Substitutions in a nanobody against a Stenotrophomonas helix-hairpin-helix protein

The target is a helix-hairpin-helix domain-containing protein from Stenotrophomonas, possibly just one domain of it.

Target sequence: MLLMWPAHAADRIDINTADASMLEQGLANVGPRRAEAIVAYRRQHGPFLRVEELARVKGIGTATVERNRQRMTAGIRTMPVEEPPRKEAPRSVPRR

Starting nanobody, numbered sequentially along the chain: EVQLVESGGGLVQAGGSLRLSCVASGITLDNNRNAWYRQPPGNERDWVATIADDITAYADSVKGRFTVSRDNAKNTLYLQMNSLEPEDTATYYCWDDEHKIWGQGTLVTVSS

Computed backbone of the complex, before any changes:
Amino acid sequence: MLLMWPAHAADRIDINTADASMLEQGLANVGPRRAEAIVAYRRQHGPFLRVEELARVKGIGTATVERNRQRMTAGIRTMPVEEPPRKEAPRSVPRR
Amino acid sequence: EVQLVESGGGLVQAGGSLRLSCVASGITLDNNRNAWYRQPPGNERDWVATIADDITAYADSVKGRFTVSRDNAKNTLYLQMNSLEPEDTATYYCWDDEHKIWGQGTLVTVSS
């Protein structure tokens, strides 16, 4: 069995580049007002780093993100922040 | 009193480096979506870099030259700017998305 995603992986909506019409037509529970809010958010606040950040847009909650998770992508290259958690939490007293 | 205060701007020669700081008070930056923007003279404010949780992202024009980081113990967001170009001349602002607040800005001037 081929386990790769079907050829319409290129059909996912890029929430960082799609215009309001594409967002409205491509995303469930996203009408004209919400689509315009997505475009306004990314213009004012920079691109979405992950699709989960769509929930930062007024009128869009995590349920809408989950409903659309397989229909959208955030077209941007991200890099991890490599700051490990502090092992010396308040319960441990550092010697220095 | 919630505020963000940027510092570290100044005049620098092309090819030089600067490190900007943004100190938060009245809020914690921890895992917030924090970002740097810049406004070149006479132009709109443009996105530069974002840090959220454990990931970062950069505008194409600064990728490889700028690094955003955060020190949660100091409640401070940083922007390390290397290989500066005259096109990087702008007022730099920090942003906290959780509280929807801007800093007042710090001017960076890059001379050729």

Nothing here was measured: all structures and effects on binding are computed predictions.

1. Is R33N/I51Y predicted to strengthen binding to the target? No, modelled binding gets weaker. The variant removes a positive charge from the binder's CDR1 and puts an aromatic ring into CDR2. Neither it nor the starting design settles into a reliable position on the target, so contacts cannot explain the difference. The starting design is the current lead.

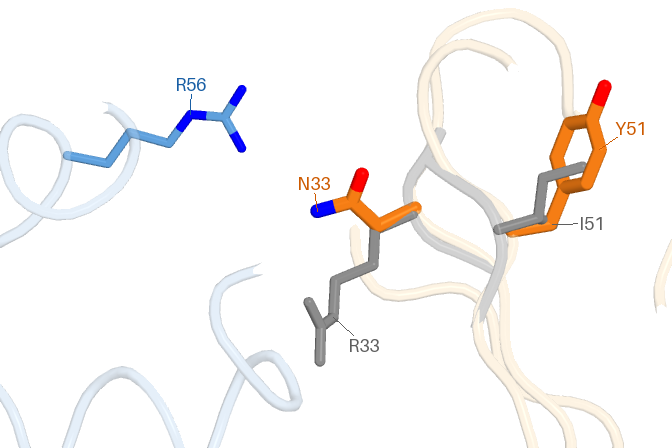
R33N/I51Y near target R56, with the earlier binder overlaid on the variant's pose, old side chains in gray, new ones in orange and target residues in blue. Only one of the repeated predictions is pictured each time, with dashes for its possible hydrogen bonds; the description keeps to bonds found in a majority of the models.

2. Is R33K/D54E a predicted gain, a loss or neutral for binding? A loss. Both substitutions preserve charge: lysine replaces arginine's broad guanidinium group with a compact amine, and glutamate lengthens an acidic CDR2 side chain. The placement is still uncertain, so the cause is unclear, and the current lead stands.

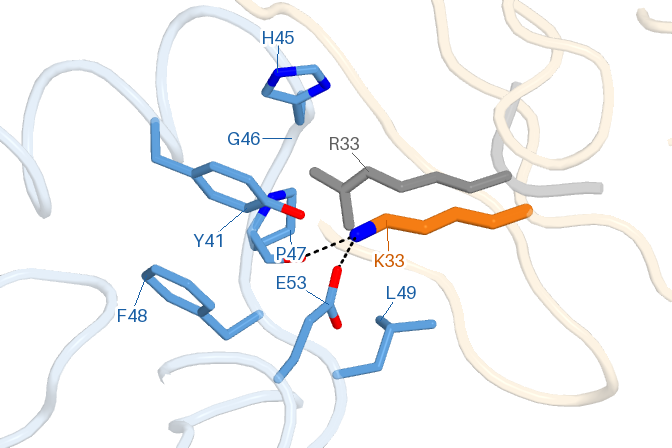
R33K with target Y41, H45 to L49 and E53.

3. What verdict describes the expected effect of R33D/W95H on binding? Decline. The binder's charge at position 33 is reversed, and a large CDR3 ring gives way to a smaller, more polar one. With no dependable model of the complex, neither can be singled out, and neither is kept.

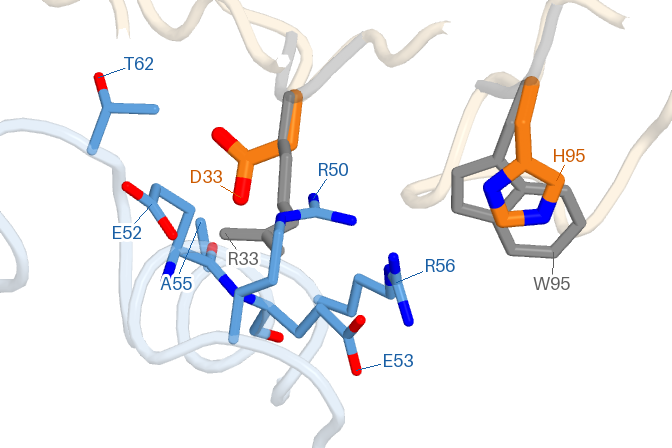
R33D/W95H near target R50, E52, E53 and R56, with the earlier binder overlaid on the variant's pose.

4. Is it true that T50F/I51Y would impair recognition of the target? True, recognition is predicted to suffer. Two adjacent CDR2 residues of the binder become bulky aromatics. Such rings can bury a lot of surface where there is room, but no convincing binding mode emerges to show how they sit. The current lead is unchanged.

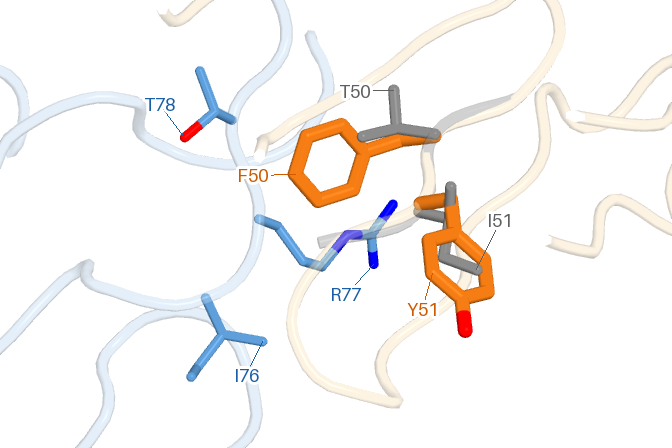
T50F/I51Y near target I76, R77 and T78, with the earlier binder overlaid on the variant's pose.

5. Does T56I/A57S improve predicted binding, or is it a liability? It is a liability. In the binder's CDR2, position 56 loses a hydroxyl and becomes more hydrophobic, while position 57 gains a hydroxyl. The docking remains too uncertain to supply a reason, and the pair is dropped.

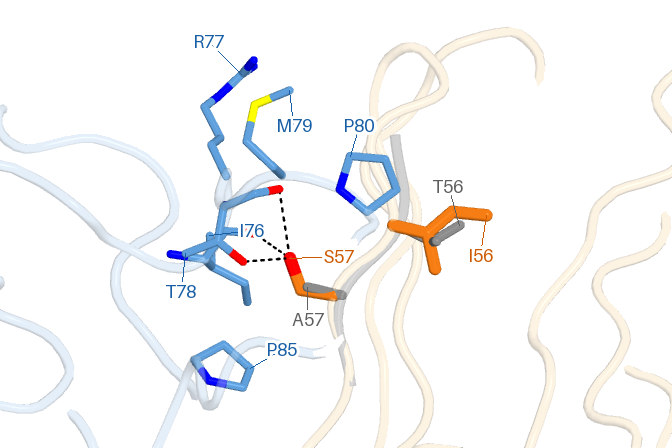
T56I/A57S near target I76 to P80 and P85, with the earlier binder overlaid on the variant's pose.

6. Would swapping in R33K/D54Y be an upgrade for modelled binding? No, a downgrade. Lysine at binder position 33 now accompanies an aromatic in place of a CDR2 acid, again without a trustworthy pose. Every variant so far that replaces R33 has fared worse, although each carries a second substitution that could be responsible. The starting design remains the current lead.

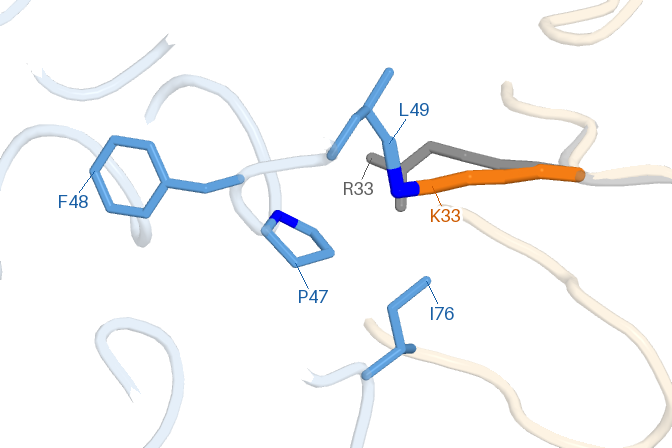
R33K with target P47, F48, L49 and I76.

7. Is T50V predicted to strengthen binding? Yes, and by a large margin. The binder now has a well-defined pose, in which V50 of CDR2 rests against L49 in a target loop. Valine has nearly the shape of threonine, with a methyl where the hydroxyl was. A leucine side chain offers a hydroxyl no hydrogen-bond partner, so the likely benefit is a better hydrophobic match with no added bulk. T50V becomes the current lead.

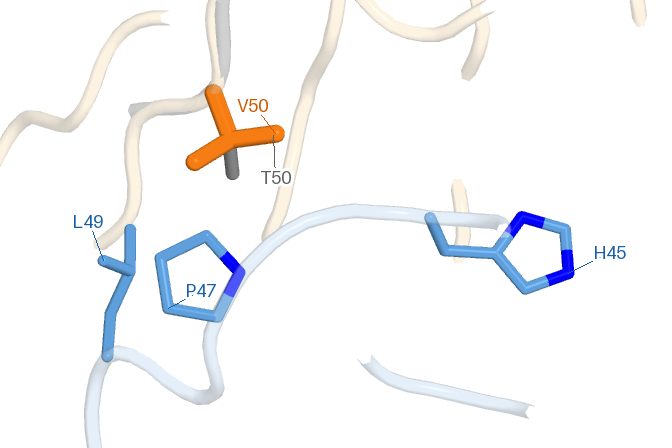
T50V with target H45, P47 and L49, with the earlier binder overlaid on the variant's pose.

8. Does A57V count as a gain, a loss or neutral in the predictions? A large loss. In the current lead, the binder's A57 lies against target P47, on the same loop as L49. With valine there, the complex no longer has a reliable pose. Both residues are nonpolar, so size is the probable cause: a lone methyl fits against the proline ring, where a branched side chain may be crowded. A57 stays.

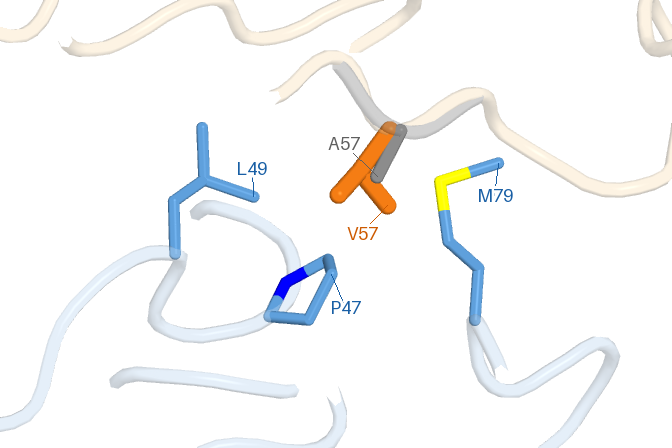
A57V overlaid on the earlier design's pose, with target P47, L49 and M79.

9. What is A52V/D97E expected to do to binding? Weaken it. Binder V52 touches target L49 and R50, just as alanine did. In CDR3, D97 formed a salt bridge with target R56, whereas E97 still touches that arginine but loses the bridge. The pose also shifts, and binder D53 no longer packs against target R50. The longer acid may put its charge in the wrong place, though the valine could also contribute. The current lead keeps A52 and D97.

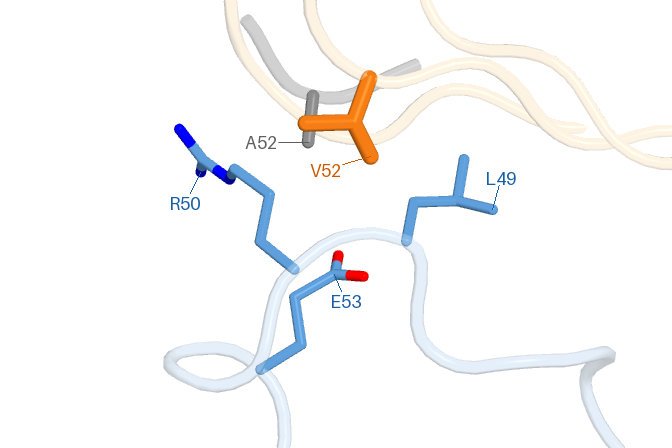
A52V with target L49, R50 and E53.

10. Is it true that A52L/E98D would impair recognition? Not true; recognition is predicted to improve. Binder L52 keeps alanine's contacts with target L49 and R50 and extends to E53 in the adjoining helix. In CDR3, E98 only grazed target R56, but the shorter D98 makes a salt bridge with it. The pose adjusts, bringing binder R33 against R56 as well. Fuller packing and a better placed charge are both plausible causes, and this variant cannot separate them. Both substitutions join T50V in the current lead.

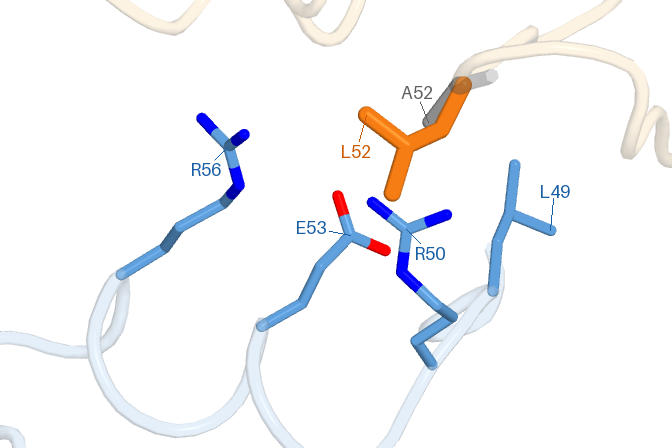
A52L with target L49, R50, E53 and R56, with the earlier binder overlaid on the variant's pose.

11. Is L52M expected to help binding, or is it a liability? A liability. Binder M52 touches the same target residues as leucine, namely L49, R50 and E53, so the contacts alone do not explain the decline. Perhaps the flexible, unbranched methionine fills the space less snugly or pays more to be held still. L52 is retained.

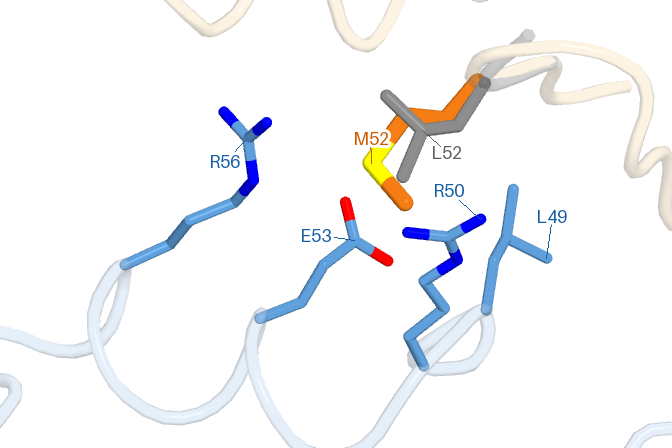
L52M with target L49, R50, E53 and R56, with the earlier binder overlaid on the variant's pose.

12. Suppose L52D is swapped in: is that an upgrade for predicted binding? No, a large downgrade. Leucine's packing on target L49, R50 and E53 gives way to a complex with no settled pose. An acid might seem a natural partner for target R50, but it would also sit beside the hydrophobic L49 and the negative E53. This spot appears to need nonpolar surface, and the current lead keeps its leucine.

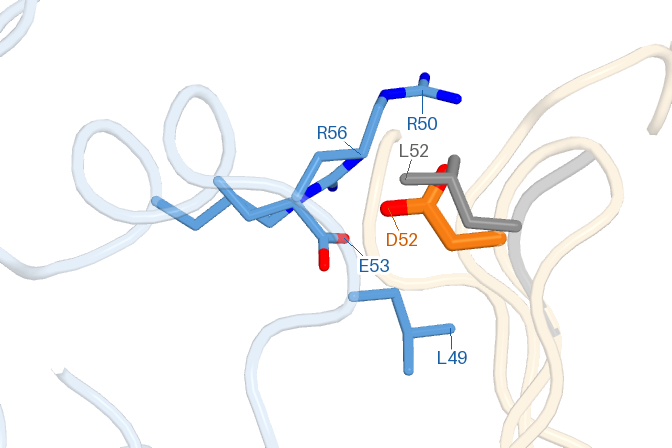
L52D overlaid on the earlier design's pose, with target L49, R50, E53 and R56.

13. Does R33L strengthen modelled binding? No, it becomes far weaker. In the current lead, binder R33 hydrogen-bonds to target Y41 and to the backbone of H45, G46 and P47. It also packs against target E53 and R56 and forms a salt bridge with E53, so one side chain ties the loop and both flanking helices to the binder. Leucine can supply neither the hydrogen bonds nor the charge, which probably explains why the variant has no reliable pose. R33 stays.

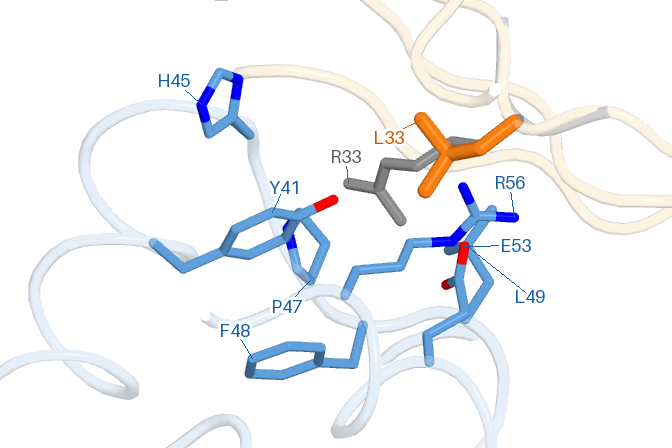
R33L overlaid on the earlier design's pose, with target Y41, H45, P47, L49, E53 and R56.

14. Should L52K/D53A be called a predicted gain, a loss or neutral? A large loss. Binder K52 still touches target L49 and E53, but it loses leucine's contact with R50 and brings a positive charge close to target R56. Binder D53 had a salt bridge with target R50, whereas A53 makes no lasting contact, and the pose moves. Repulsion and the weakened hold on R50 may both count, in unknown shares. The current lead is unchanged.

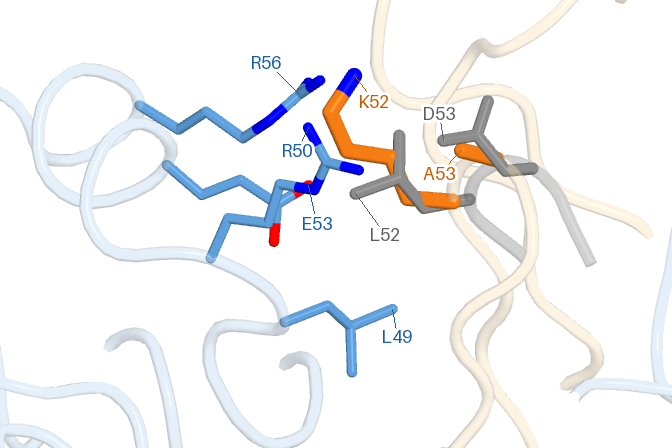
L52K/D53A with target L49, R50, E53 and R56.

15. Which word sums up the predicted effect of V50F/L52R on binding? Decline, and a steep one. Binder V50 and L52 both packed against target L49, and with both replaced the placement becomes uncertain. Phenylalanine may be too large for the space valine fills, while arginine would add positive charge near target R50 and R56. Either could be enough, and neither is carried forward.

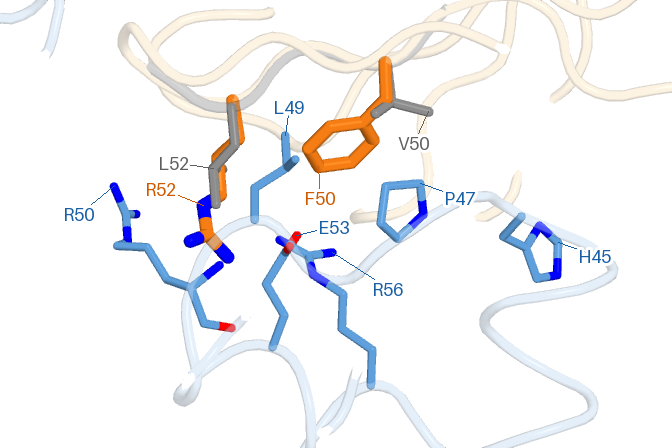
V50F/L52R overlaid on the earlier design's pose, with target H45, P47, L49, R50, E53 and R56.

16. Is it true that L52T/I55V would impair recognition? True, it is predicted to be severely impaired. In the current lead, binder L52 and I55 both cover target L49 and R50, with L52 also reaching E53. The variant shortens both side chains, adds a hydroxyl at position 52 and has no dependable pose. Thinner hydrophobic cover is a reasonable explanation, though the effect of I55V alone is unknown. L52 and I55 remain.

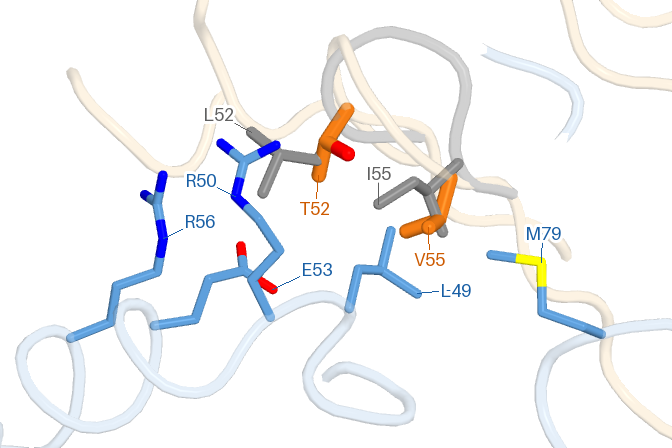
L52T/I55V overlaid on the earlier design's pose, with target L49, R50, E53, R56 and M79.

17. Does R33T improve computed binding, or is it a liability? It is a serious liability, and the well-defined pose disappears. Unlike leucine, threonine can form hydrogen bonds, but it is short and uncharged. It presumably cannot span target Y41, the loop backbone and E53 as binder R33 does. Polarity alone seems insufficient here, and the current lead keeps its arginine.

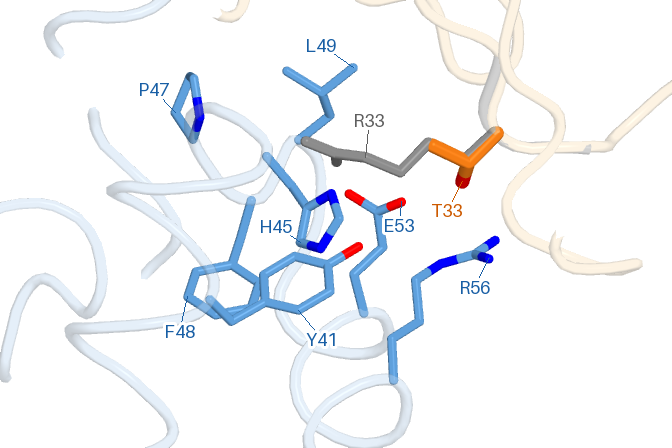
R33T overlaid on the earlier design's pose, with target Y41, H45, P47, L49, E53 and R56.

18. Would swapping in H99N be an upgrade for predicted binding? No, more of a wash. Binder position 99 directly follows the two CDR3 aspartates that engage target R56, yet neither histidine nor asparagine makes a persistent contact with the target. That probably explains why the exchange matters so little. The current lead keeps H99.

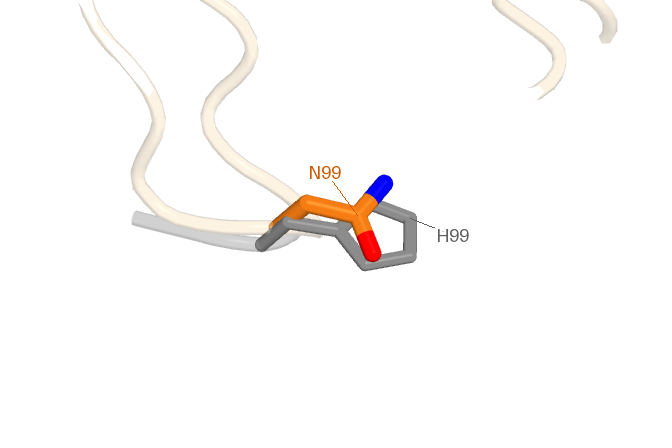
H99N, with no target residue close enough to be drawn.

The best design overall is T50V/A52L/E98D, which is predicted to bind far better than the starting nanobody and has a confidently modelled interface.

Final sequence: EVQLVESGGGLVQAGGSLRLSCVASGITLDNNRNAWYRQPPGNERDWVAVILDDITAYADSVKGRFTVSRDNAKNTLYLQMNSLEPEDTATYYCWDDDHKIWGQGTLVTVSS

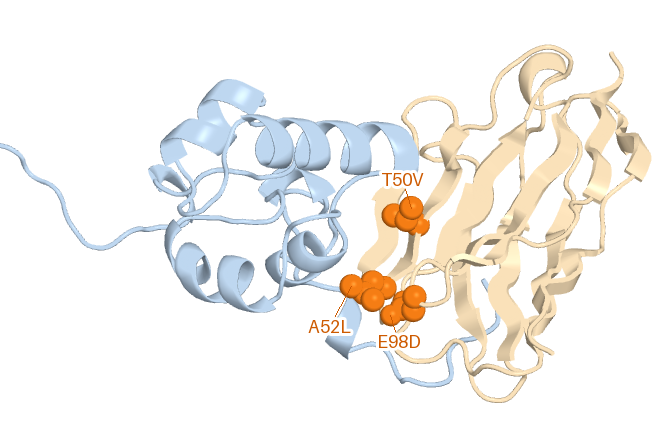
The whole final complex, with the target in pale blue, the binder in pale orange and the side chains that differ from the start as orange spheres.

The predictions favor a binder that grips the target's G46 to R50 loop and the helices on either side. At binder position 33 they favor arginine, whose length, charge and hydrogen-bond donors serve target Y41, E53 and the H45 to P47 backbone together. The framework adds support that no variant tests: binder Y37 hydrogen-bonds to target H45, and binder W47 lies against target H45, G46 and P47.

In CDR2, they favor nonpolar side chains of carefully matched size. Binder V50, L52 and I55 surround target L49, with T50V the one substitution shown to give a large predicted gain by itself, and the small A57 sits against target P47. The target's arginines are met by short acids: binder D53 pairs with R50, and binder D97 and D98 with R56, while D97 also hydrogen-bonds to target Y41.

The predictions argue against replacing binder R33, enlarging A57, restoring the hydroxyl at position 50, or putting aspartate or methionine at 52. On the less direct evidence of paired substitutions, they also disfavor an aromatic at binder position 50, a positive charge at 52, removal of the acid at 53 and longer acids at 97 and 98.